Nanobody mutations at a helical, tryptophan-bearing site on a TetR-family regulator

The most distinctive residue of this site is a tryptophan near the C-terminal end of the target, set among leucines, alanines and valines on a mostly helical surface. The target is a transcriptional regulator of the TetR family from Nonomuraea, and the chain shown may be one domain of it.

Target sequence: MVPGLREELFEGMWQGVLAGGYAEGARWIAEQRELGRVQTGDPEATAAVLLSSLTYYPLLRLLIGHTPGDLEPERFLAAWVEHAAVTLGLPPAARP

Starting nanobody sequence: EVQLVESGGGLVQAGGSLRLSCVASGIKYPLPFLAWYRQPPGNERDWVATILPFGTSYADSVKGRFTVSRDNAKNTLYLQMNSLEPEDTATYYCWDFFRQIWGQGTLVTVSS

Structure prediction before any mutation:
Amino acid sequence: MVPGLREELFEGMWQGVLAGGYAEGARWIAEQRELGRVQTGDPEATAAVLLSSLTYYPLLRLLIGHTPGDLEPERFLAAWVEHAAVTLGLPPAARP
Amino acid sequence: EVQLVESGGGLVQAGGSLRLSCVASGIKYPLPFLAWYRQPPGNERDWVATILPFGTSYADSVKGRFTVSRDNAKNTLYLQMNSLEPEDTATYYCWDFFRQIWGQGTLVTVSS
Repeated sequence: MVPGLREELFEGMWQGVLAGGYAEGARWIAEQRELGRVQTGDPEATAAVLLSSLTYYPLLRLLIGHTPGDLEPERFLAAWVEHAAVTLGLPPAARP
Repeated sequence: EVQLVESGGGLVQAGGSLRLSCVASGIKYPLPFLAWYRQPPGNERDWVATILPFGTSYADSVKGRFTVSRDNAKNTLYLQMNSLEPEDTATYYCWDFFRQIWGQGTLVTVSS
């Protein structure tokens, strides 16, 4: 493995998130709200909360080798999907 | 076990297009944090694009030419590459940041 590769991959990931992930999330939520598909009071803040909770899981694992609540990835993802659907006011058919 | 498998690489002439696929197996839920990276011959692995549940972002060198998308029914991430240049020659890798696993890579060669 090339020296420094992990640092470059981590930095590239965060550059991607900072460059567009939050703004794109806010825009998508605002658009879905205009179409009546999503219900939220503040698309920008909602996107920030949902995306940040999703990014914290792998970030904590990378930093200290432990996951939030010691949850396995699939359990966390299942709960996150369910929580996101409820937060956005999506119908049950939009859940896995 | 969760695995990522890239495909769709090959030889293409400059100006051409290719669509890469990254198929995930052994998972129950969609992949929330996926990225494409590429490793040009003799060089380090570079970030290309990231897809999140709500949005996408791209490296400046590919912005406007490459598009990521996903098909959740097939657990597949795509990279549509248009207006390919010889500098895009690389092995392309799919990465799941959430689970911290890599695919094996697919080679793209762009000839002049």

That tryptophan is W80 of the target. In the starting model, P53 and F54 of the binder's CDR2 rest against it. F33 in CDR1 and F98 in CDR3 cover the neighboring greasy surface around L54 and P58, while R99 pairs with the target's E74. The framework residue Y37 and CDR2 residue S57 hydrogen-bond to the target's backbone at L9 and G16. Residues are numbered sequentially along each chain. Structures and changes in binding alike are computed here, not measured. Each trial alters the current template, which is replaced only when a variant is predicted to bind better.

Trial 1. The mutation is P32L, in CDR1, where the proline touches the target's L77. It is computed to be favorable, and L32 enters the template. The leucine rests on W80 instead. Elsewhere, Y37 gains a side-chain hydrogen bond to the backbone of E8, T50 reaches G16 and W95 reaches L9. A likely reason is that leucine's larger greasy side chain suits the tryptophan.

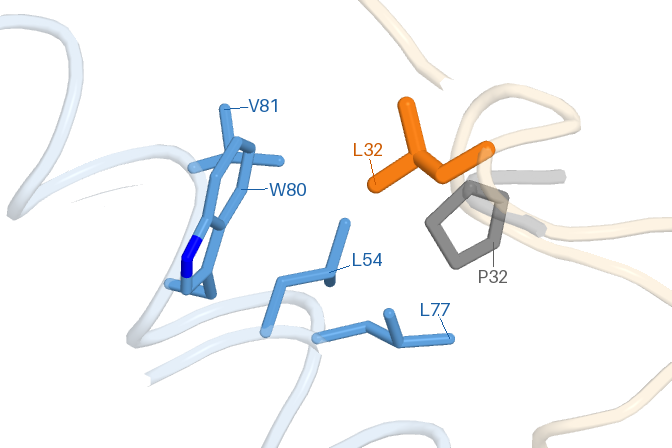
Close-up of P32L, old side chain gray, new one orange and target residues blue, including L77 and W80. The close-ups each come from a single predicted structure, whose polar contacts are dashed; the text follows the consensus of the predictions, so the two can differ.

Trial 2. The mutation is F98T, in CDR3. The phenylalanine lies against L54, Y57, P58, P73, F76 and L77, and its backbone hydrogen-bonds to R61. Predicted affinity stays about level, so the template keeps F98. T98 retains the backbone bond but touches only Y57 and L77. New contacts from L32 to L77 and from F33 to V17 may offset the lost greasy surface.

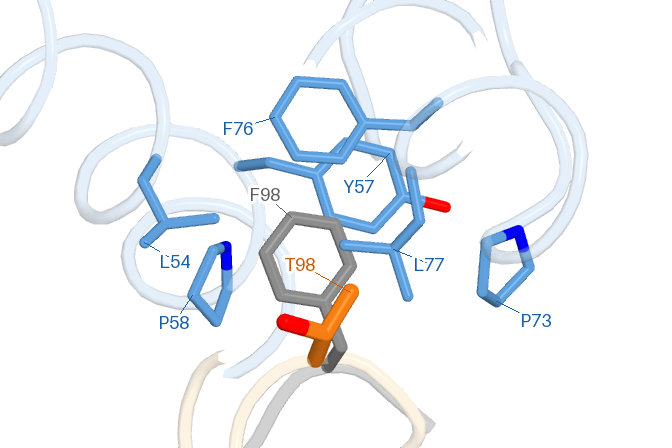
Close-up of F98T with target residues L54, Y57, P58, P73, F76 and L77.

Trial 3. The mutation is F33K, in CDR1, where the phenylalanine packs against M13, T55 and P58. It is predicted to be highly damaging, and the template is unchanged. The model no longer places the variant reliably, so no new contacts can be read. The probable cause is lysine's positive charge, which fits poorly in a largely greasy patch.

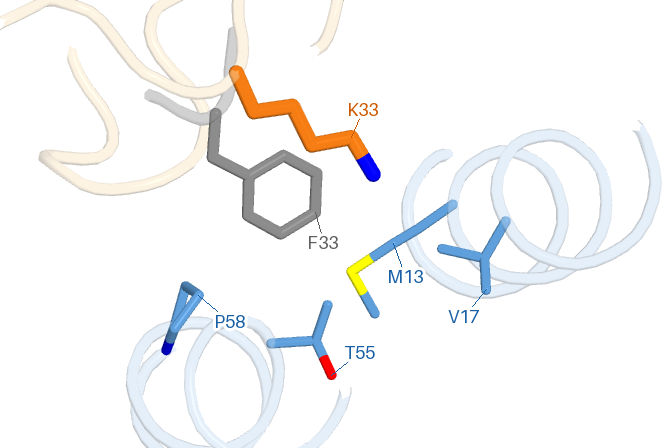
Close-up of F33K with target residues M13, V17, T55 and P58.

Trial 4. The mutations are Y29Q + F97L + F98P. Y29, in CDR1, touches A78. In CDR3, F97 covers G12, M13 and P58, while F98 spans L54 to L77 and holds R61 through its backbone. Together they are predicted to impair binding severely, and the template stands. No dependable placement emerges for the variant. Losing two aromatic rings at once may contribute, but the trial cannot apportion the harm.

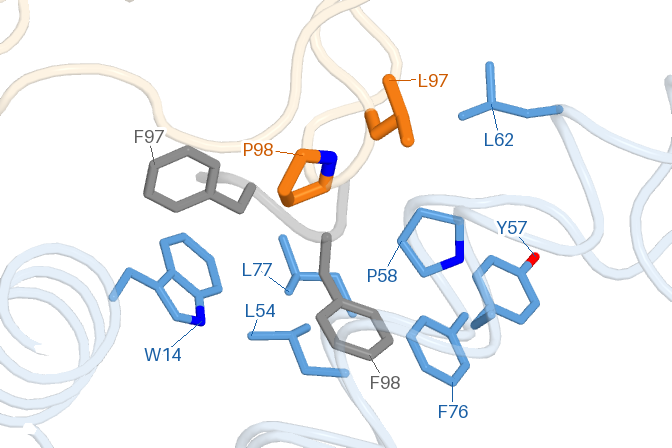
Close-up of F97L and F98P with target residues including W14, L54, P58, L62 and F76.

Trial 5. The mutation is P53I, in CDR2, where the proline sits on L54 and W80. Predicted affinity falls, and P53 stays. The isoleucine still touches both residues, so the local contacts do not explain the drop. Other contacts disappear: L32 with W80, the Y37 bond to the backbone of E8, and framework R45 with L5. Their loss may account for some of the decline.

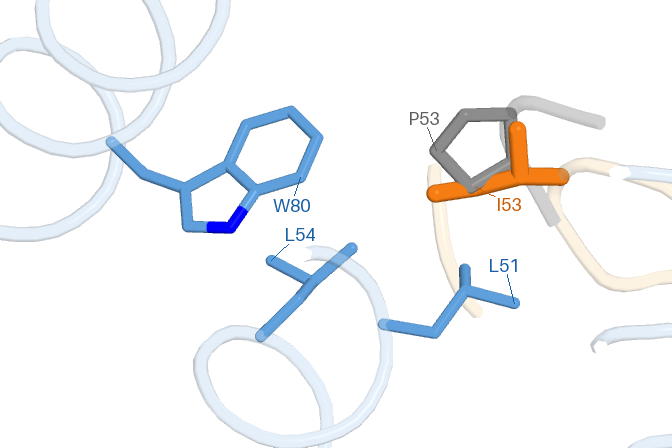
Close-up of P53I with target residues L51, L54 and W80.

Trial 6. The mutation is T50N, in CDR2. The threonine's side chain hydrogen-bonds to the backbone of G12, and it also packs against G16. The change is computed to be unfavorable, and the template keeps T50. N50 holds no lasting contact with the target, while L32 leaves W80, F33 leaves M13 and Y37 loses its bond to E8. Asparagine is polar too, so the likely problem is lost contact rather than lost polarity.

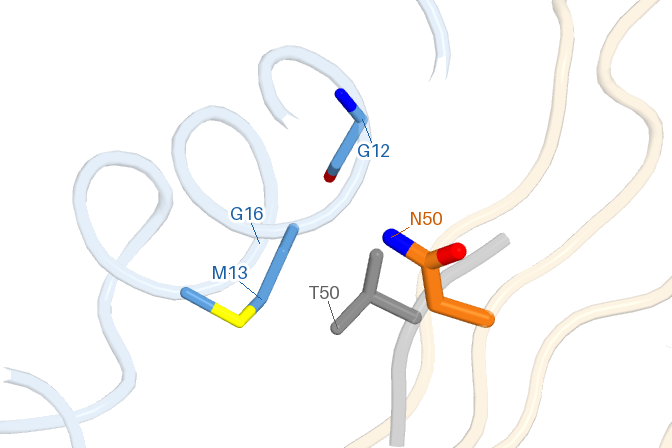
Close-up of T50N with target residues G12, M13 and G16.

Trial 7. The mutations are F54D + S57N + F98W. In CDR2, F54 packs on G25, W28 and L50, and S57 bonds through its side chain to the backbone of G16. F98 keeps its broad CDR3 contacts. Predicted affinity falls sharply, and none of the three is adopted. W98 reproduces the contacts of F98, but D54 moves to G21 and the backbone of Y22, N57 makes no lasting contact and the whole pose shifts. Swapping a greasy ring for a charged side chain beside W28 is a plausible contributor, though not an isolated one.

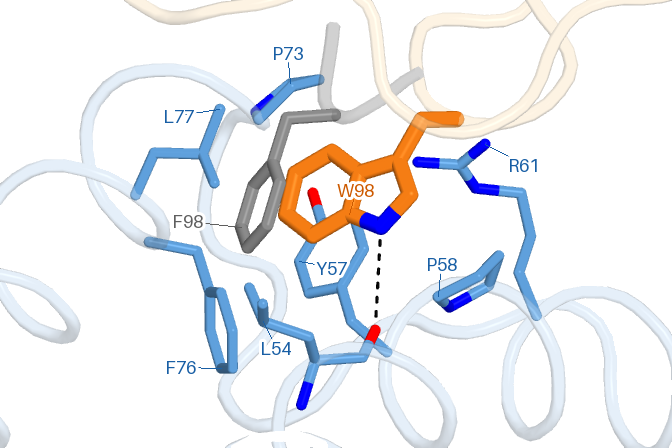
Close-up of F98W with target residues including L54, Y57, R61, P73 and F76.

Trial 8. The mutations are L52I + F54K + S57T, all in CDR2. L52 touches V17, F54 packs on G25, W28 and L50, and S57 both contacts G16 and bonds to its backbone. The set is predicted to be strongly damaging, leaving the template as it was. The model offers no trustworthy position for the variant. Lysine's charge suits the greasy surface under F54 poorly, but the separate effects remain unknown.

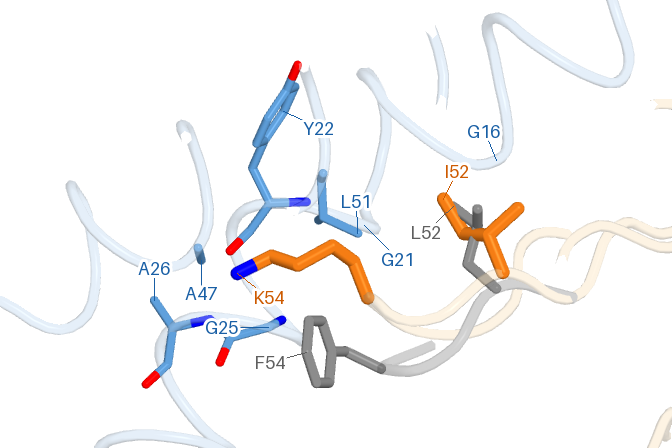
Close-up of L52I and F54K, the variant laid onto the earlier design's pose, with target residues including G21, G25 and L51.

Trial 9. The mutation is F54I, which tests the same CDR2 position alone; the phenylalanine still lies on G25, W28 and L50. It is predicted to impair binding, and F54 remains. The isoleucine only grazes G21. Y37 and S57 also lose side-chain bonds to the backbones of L9 and G16, and R45 loses L5. Isoleucine is greasy but lacks an aromatic ring, which probably matters beside W28.

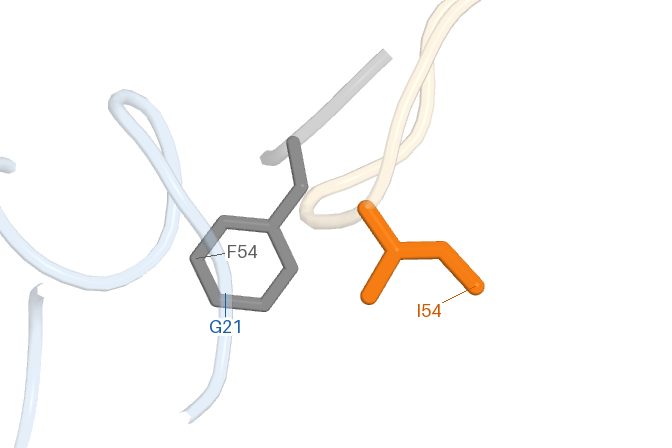
Close-up of F54I, the old binder laid onto the new pose, with target residue G21.

Trial 10. The mutations are L52V + G55S + F97S. In CDR2, L52 packs on V17 and G55 lies near E24 with little contact; in CDR3, F97 covers G12, M13 and P58. Predicted affinity falls, and the template persists. V52 keeps V17, and S55 gains a side-chain bond to the backbone of G16, but S97 makes only slight contact with P58 and R61. Y37 loses its bonds to E8 and L9. Serine is probably too small and polar to replace the phenylalanine, although the three effects cannot be separated.

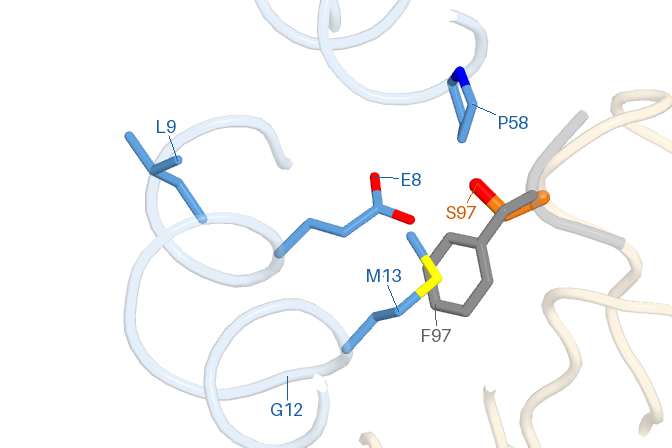
Close-up of F97S with target residues E8, L9, G12, M13 and P58.

Trial 11. The mutation is G55E, in CDR2, where the glycine only grazes the target's E24. It is computed to be highly unfavorable, and the glycine stays. E55 finds no stable partner and the pose shifts: Y29 gains L77 and V81, while L32 loses W80 and F33 loses M13. Repulsion between the new acid and nearby E24 is a likely cause.

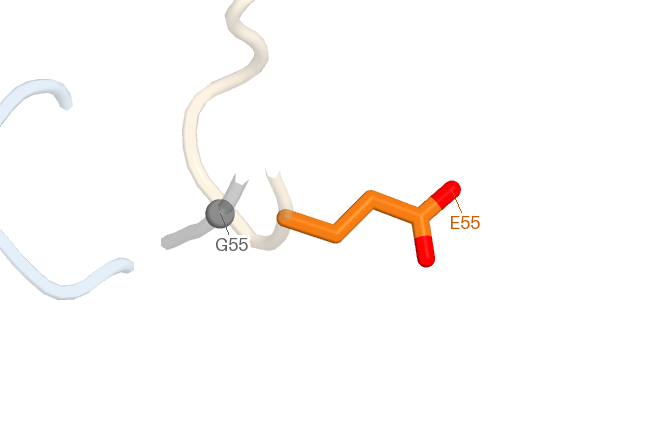
Close-up of G55E, the old binder laid onto the new pose, with no target residue close enough to be drawn.

Trial 12. The mutation is Y29Q, in CDR1, now without the CDR3 changes of trial 4. The tyrosine touches A78. This is predicted to improve binding, and Q29 joins the template. Glutamine contacts E74, L77 and A78, and its backbone hydrogen-bonds to E74, as does the backbone of neighboring K28. The gain may reflect a smaller, polar side chain letting this loop settle against the acidic residue.

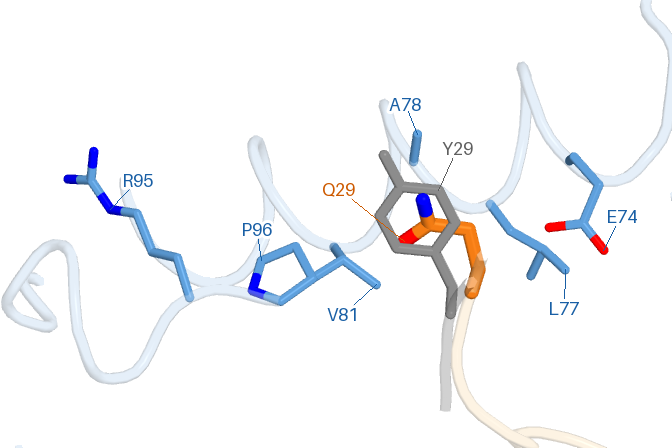
Close-up of Y29Q with target residues including E74, L77, A78 and V81.

Trial 13. The mutations are L32V + S57L + F97M. L32 rests on W80, S57 bonds through its side chain to the backbones of Q15 and G16, and F97 packs on G12, M13 and P58. The combination is predicted to be severely damaging, so the template holds. V32 touches L77, L57 spreads over G16, V17, G20 and G21, and M97 meets M13, W14 and P58. Y37, however, loses E8 entirely. Leucine cannot replace the hydrogen bonds of S57, which may outweigh the added greasy contact, but no single change can be blamed.

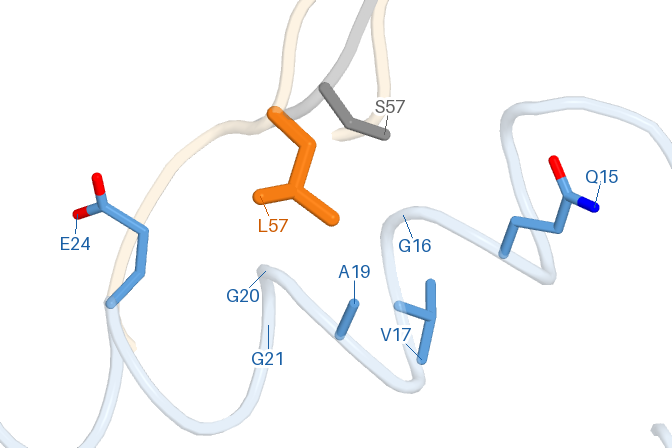
Close-up of S57L with target residues including Q15, G16, G20, G21 and E24.

Trial 14. The mutation is F98T, repeated on the template carrying Q29. The phenylalanine packs on L54, Y57, P58, F76 and L77, with its backbone bonded to R61. It is predicted to be tolerated, with no clear gain or loss, and F98 is retained. T98 keeps Y57, F76, L77 and the backbone bond. F33 picks up L54, and framework D46 no longer sits close to like-charged E8, which may balance the smaller contact at position 98.

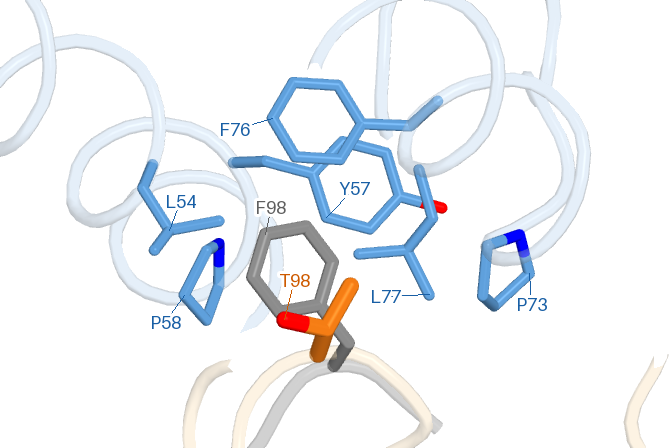
Close-up of F98T on the Q29 template, with target residues L54, Y57, P58, P73, F76 and L77.

Trial 15. The mutation is Q100A, in CDR3, where the glutamine packs against R61. Predicted affinity is essentially unchanged, and the template keeps Q100. A100 scarcely meets R61, but the backbone of F97 gains a hydrogen bond to that arginine, a plausible compensation for the shortened side chain.

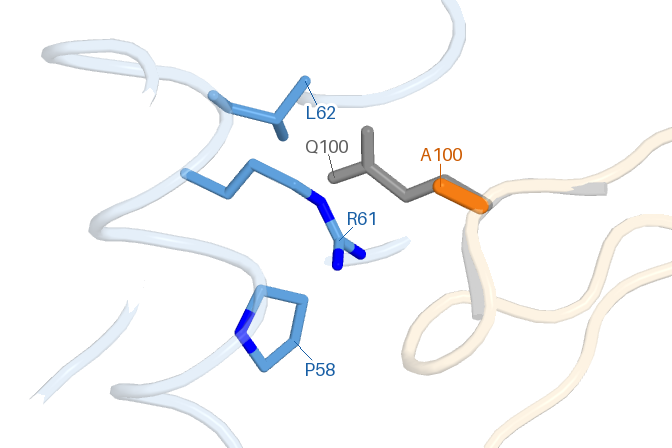
Close-up of Q100A with target residues P58, R61 and L62.

Trial 16. The mutations are K28T + S57Q + F98I. K28 bonds to E74 through its backbone, S57 bonds through its side chain to the backbones of Q15 and G16, and F98 packs from L54 to L77. Together they are predicted to be advantageous, and all three enter the template. T28 adds a side-chain bond to E74, Q57 reaches E24 with a hydrogen bond, and I98 keeps every contact of F98 while adding P73. The longer polar side chain at 57 probably helps in reaching E24, but the gain belongs to the set.

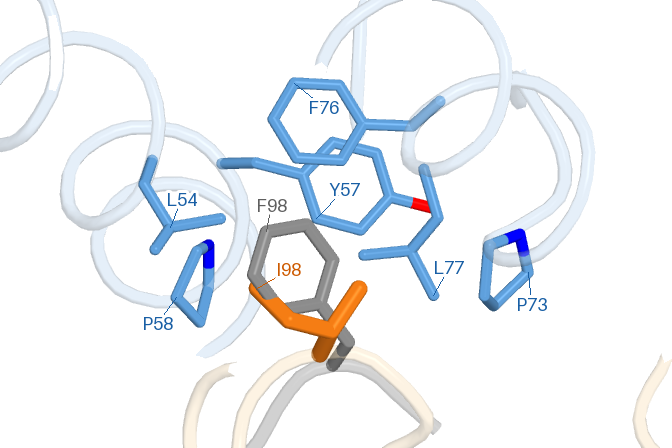
Close-up of F98I with target residues L54, Y57, P58, P73, F76 and L77.

Trial 17. The mutation is I98T, in CDR3. The isoleucine touches L54, Y57, P58, P73, F76 and L77, and its backbone bonds to R61. Predicted affinity drops steeply, and I98 stays. No reliable contacts can be assigned to T98. Threonine is more polar than isoleucine, but that alone does not explain why it was tolerated in place of phenylalanine; the surrounding mutations seem to matter.

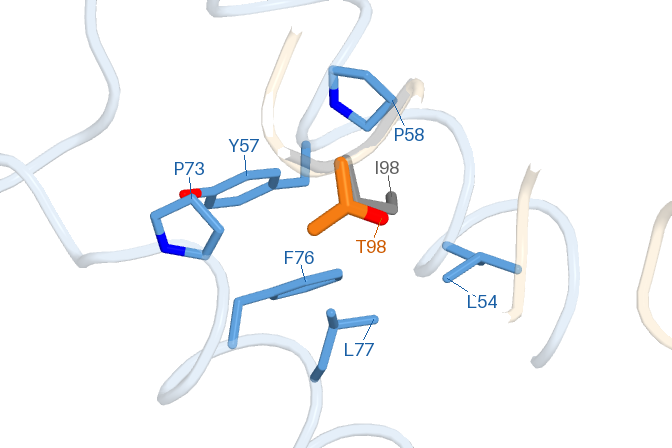
Close-up of I98T, the variant laid onto the earlier design's pose, with target residues L54, Y57, P58, P73, F76 and L77.

Trial 18. The mutations are I27N + T28Y + I98L. In CDR1, I27 only brushes E74, while T28 bonds to E74 through both backbone and side chain; I98 keeps its CDR3 contacts. The trio is computed to be unfavorable, and the template is not replaced. N27 and Y28 hold no lasting contacts, Q29 loses its backbone bond to E74, and L98 loses only P73. The weakened hold on E74 is the likelier reason, though the trial does not isolate it.

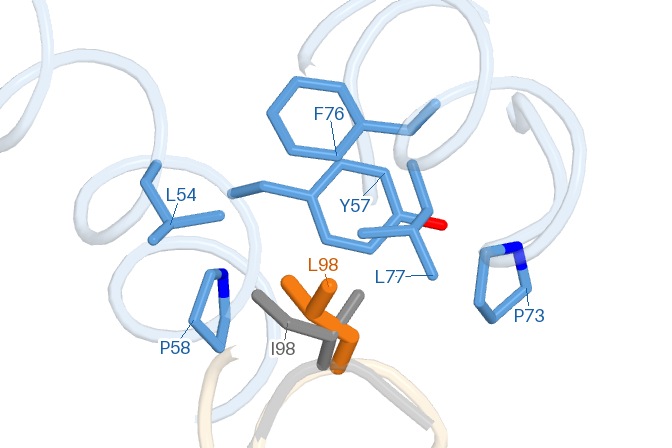
Close-up of I98L with target residues L54, Y57, P58, P73, F76 and L77.

The overall best is therefore the template from trial 16, which carries K28T + Y29Q + P32L + S57Q + F98I relative to the start. Its predicted affinity is far higher than that of the starting design.

Final nanobody sequence: EVQLVESGGGLVQAGGSLRLSCVASGITQPLLFLAWYRQPPGNERDWVATILPFGTQYADSVKGRFTVSRDNAKNTLYLQMNSLEPEDTATYYCWDFIRQIWGQGTLVTVSS

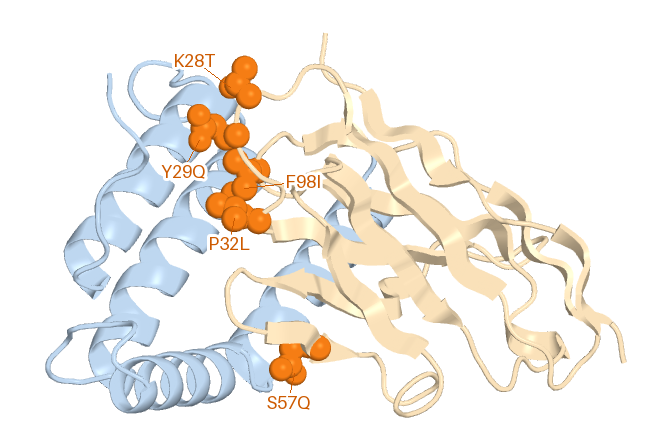
The whole final complex, target pale blue and binder pale orange, with side chains that differ from the start as orange spheres.

What the predictions favor is a greasy, partly aromatic center with polar contacts at its edges. F33 and F54 should stay aromatic: lysine at 33 and isoleucine at 54 each lower predicted affinity alone. F97 probably belongs with them, though its replacements were tested only in groups. Leucine at 32 suits the surface of L77 and W80, and proline is preferred to isoleucine at 53.

At the edges, glutamine at 29 favors the region around E74. Threonine at 28 and glutamine at 57 offer hydrogen bonds to E74 and E24, but their separate value is unproven. Threonine at 50 is worth keeping for its contacts with G12 and G16, and glycine at 55 for avoiding an acid near E24.

Position 98 depends on its surroundings. Isoleucine works in the final design, where threonine is strongly disfavored, yet threonine roughly matched phenylalanine in earlier templates. Position 100 is more forgiving, at least toward alanine. The main things to avoid are charge in the greasy center, added acid beside E24, and the assumption that more greasy contact always means tighter predicted binding.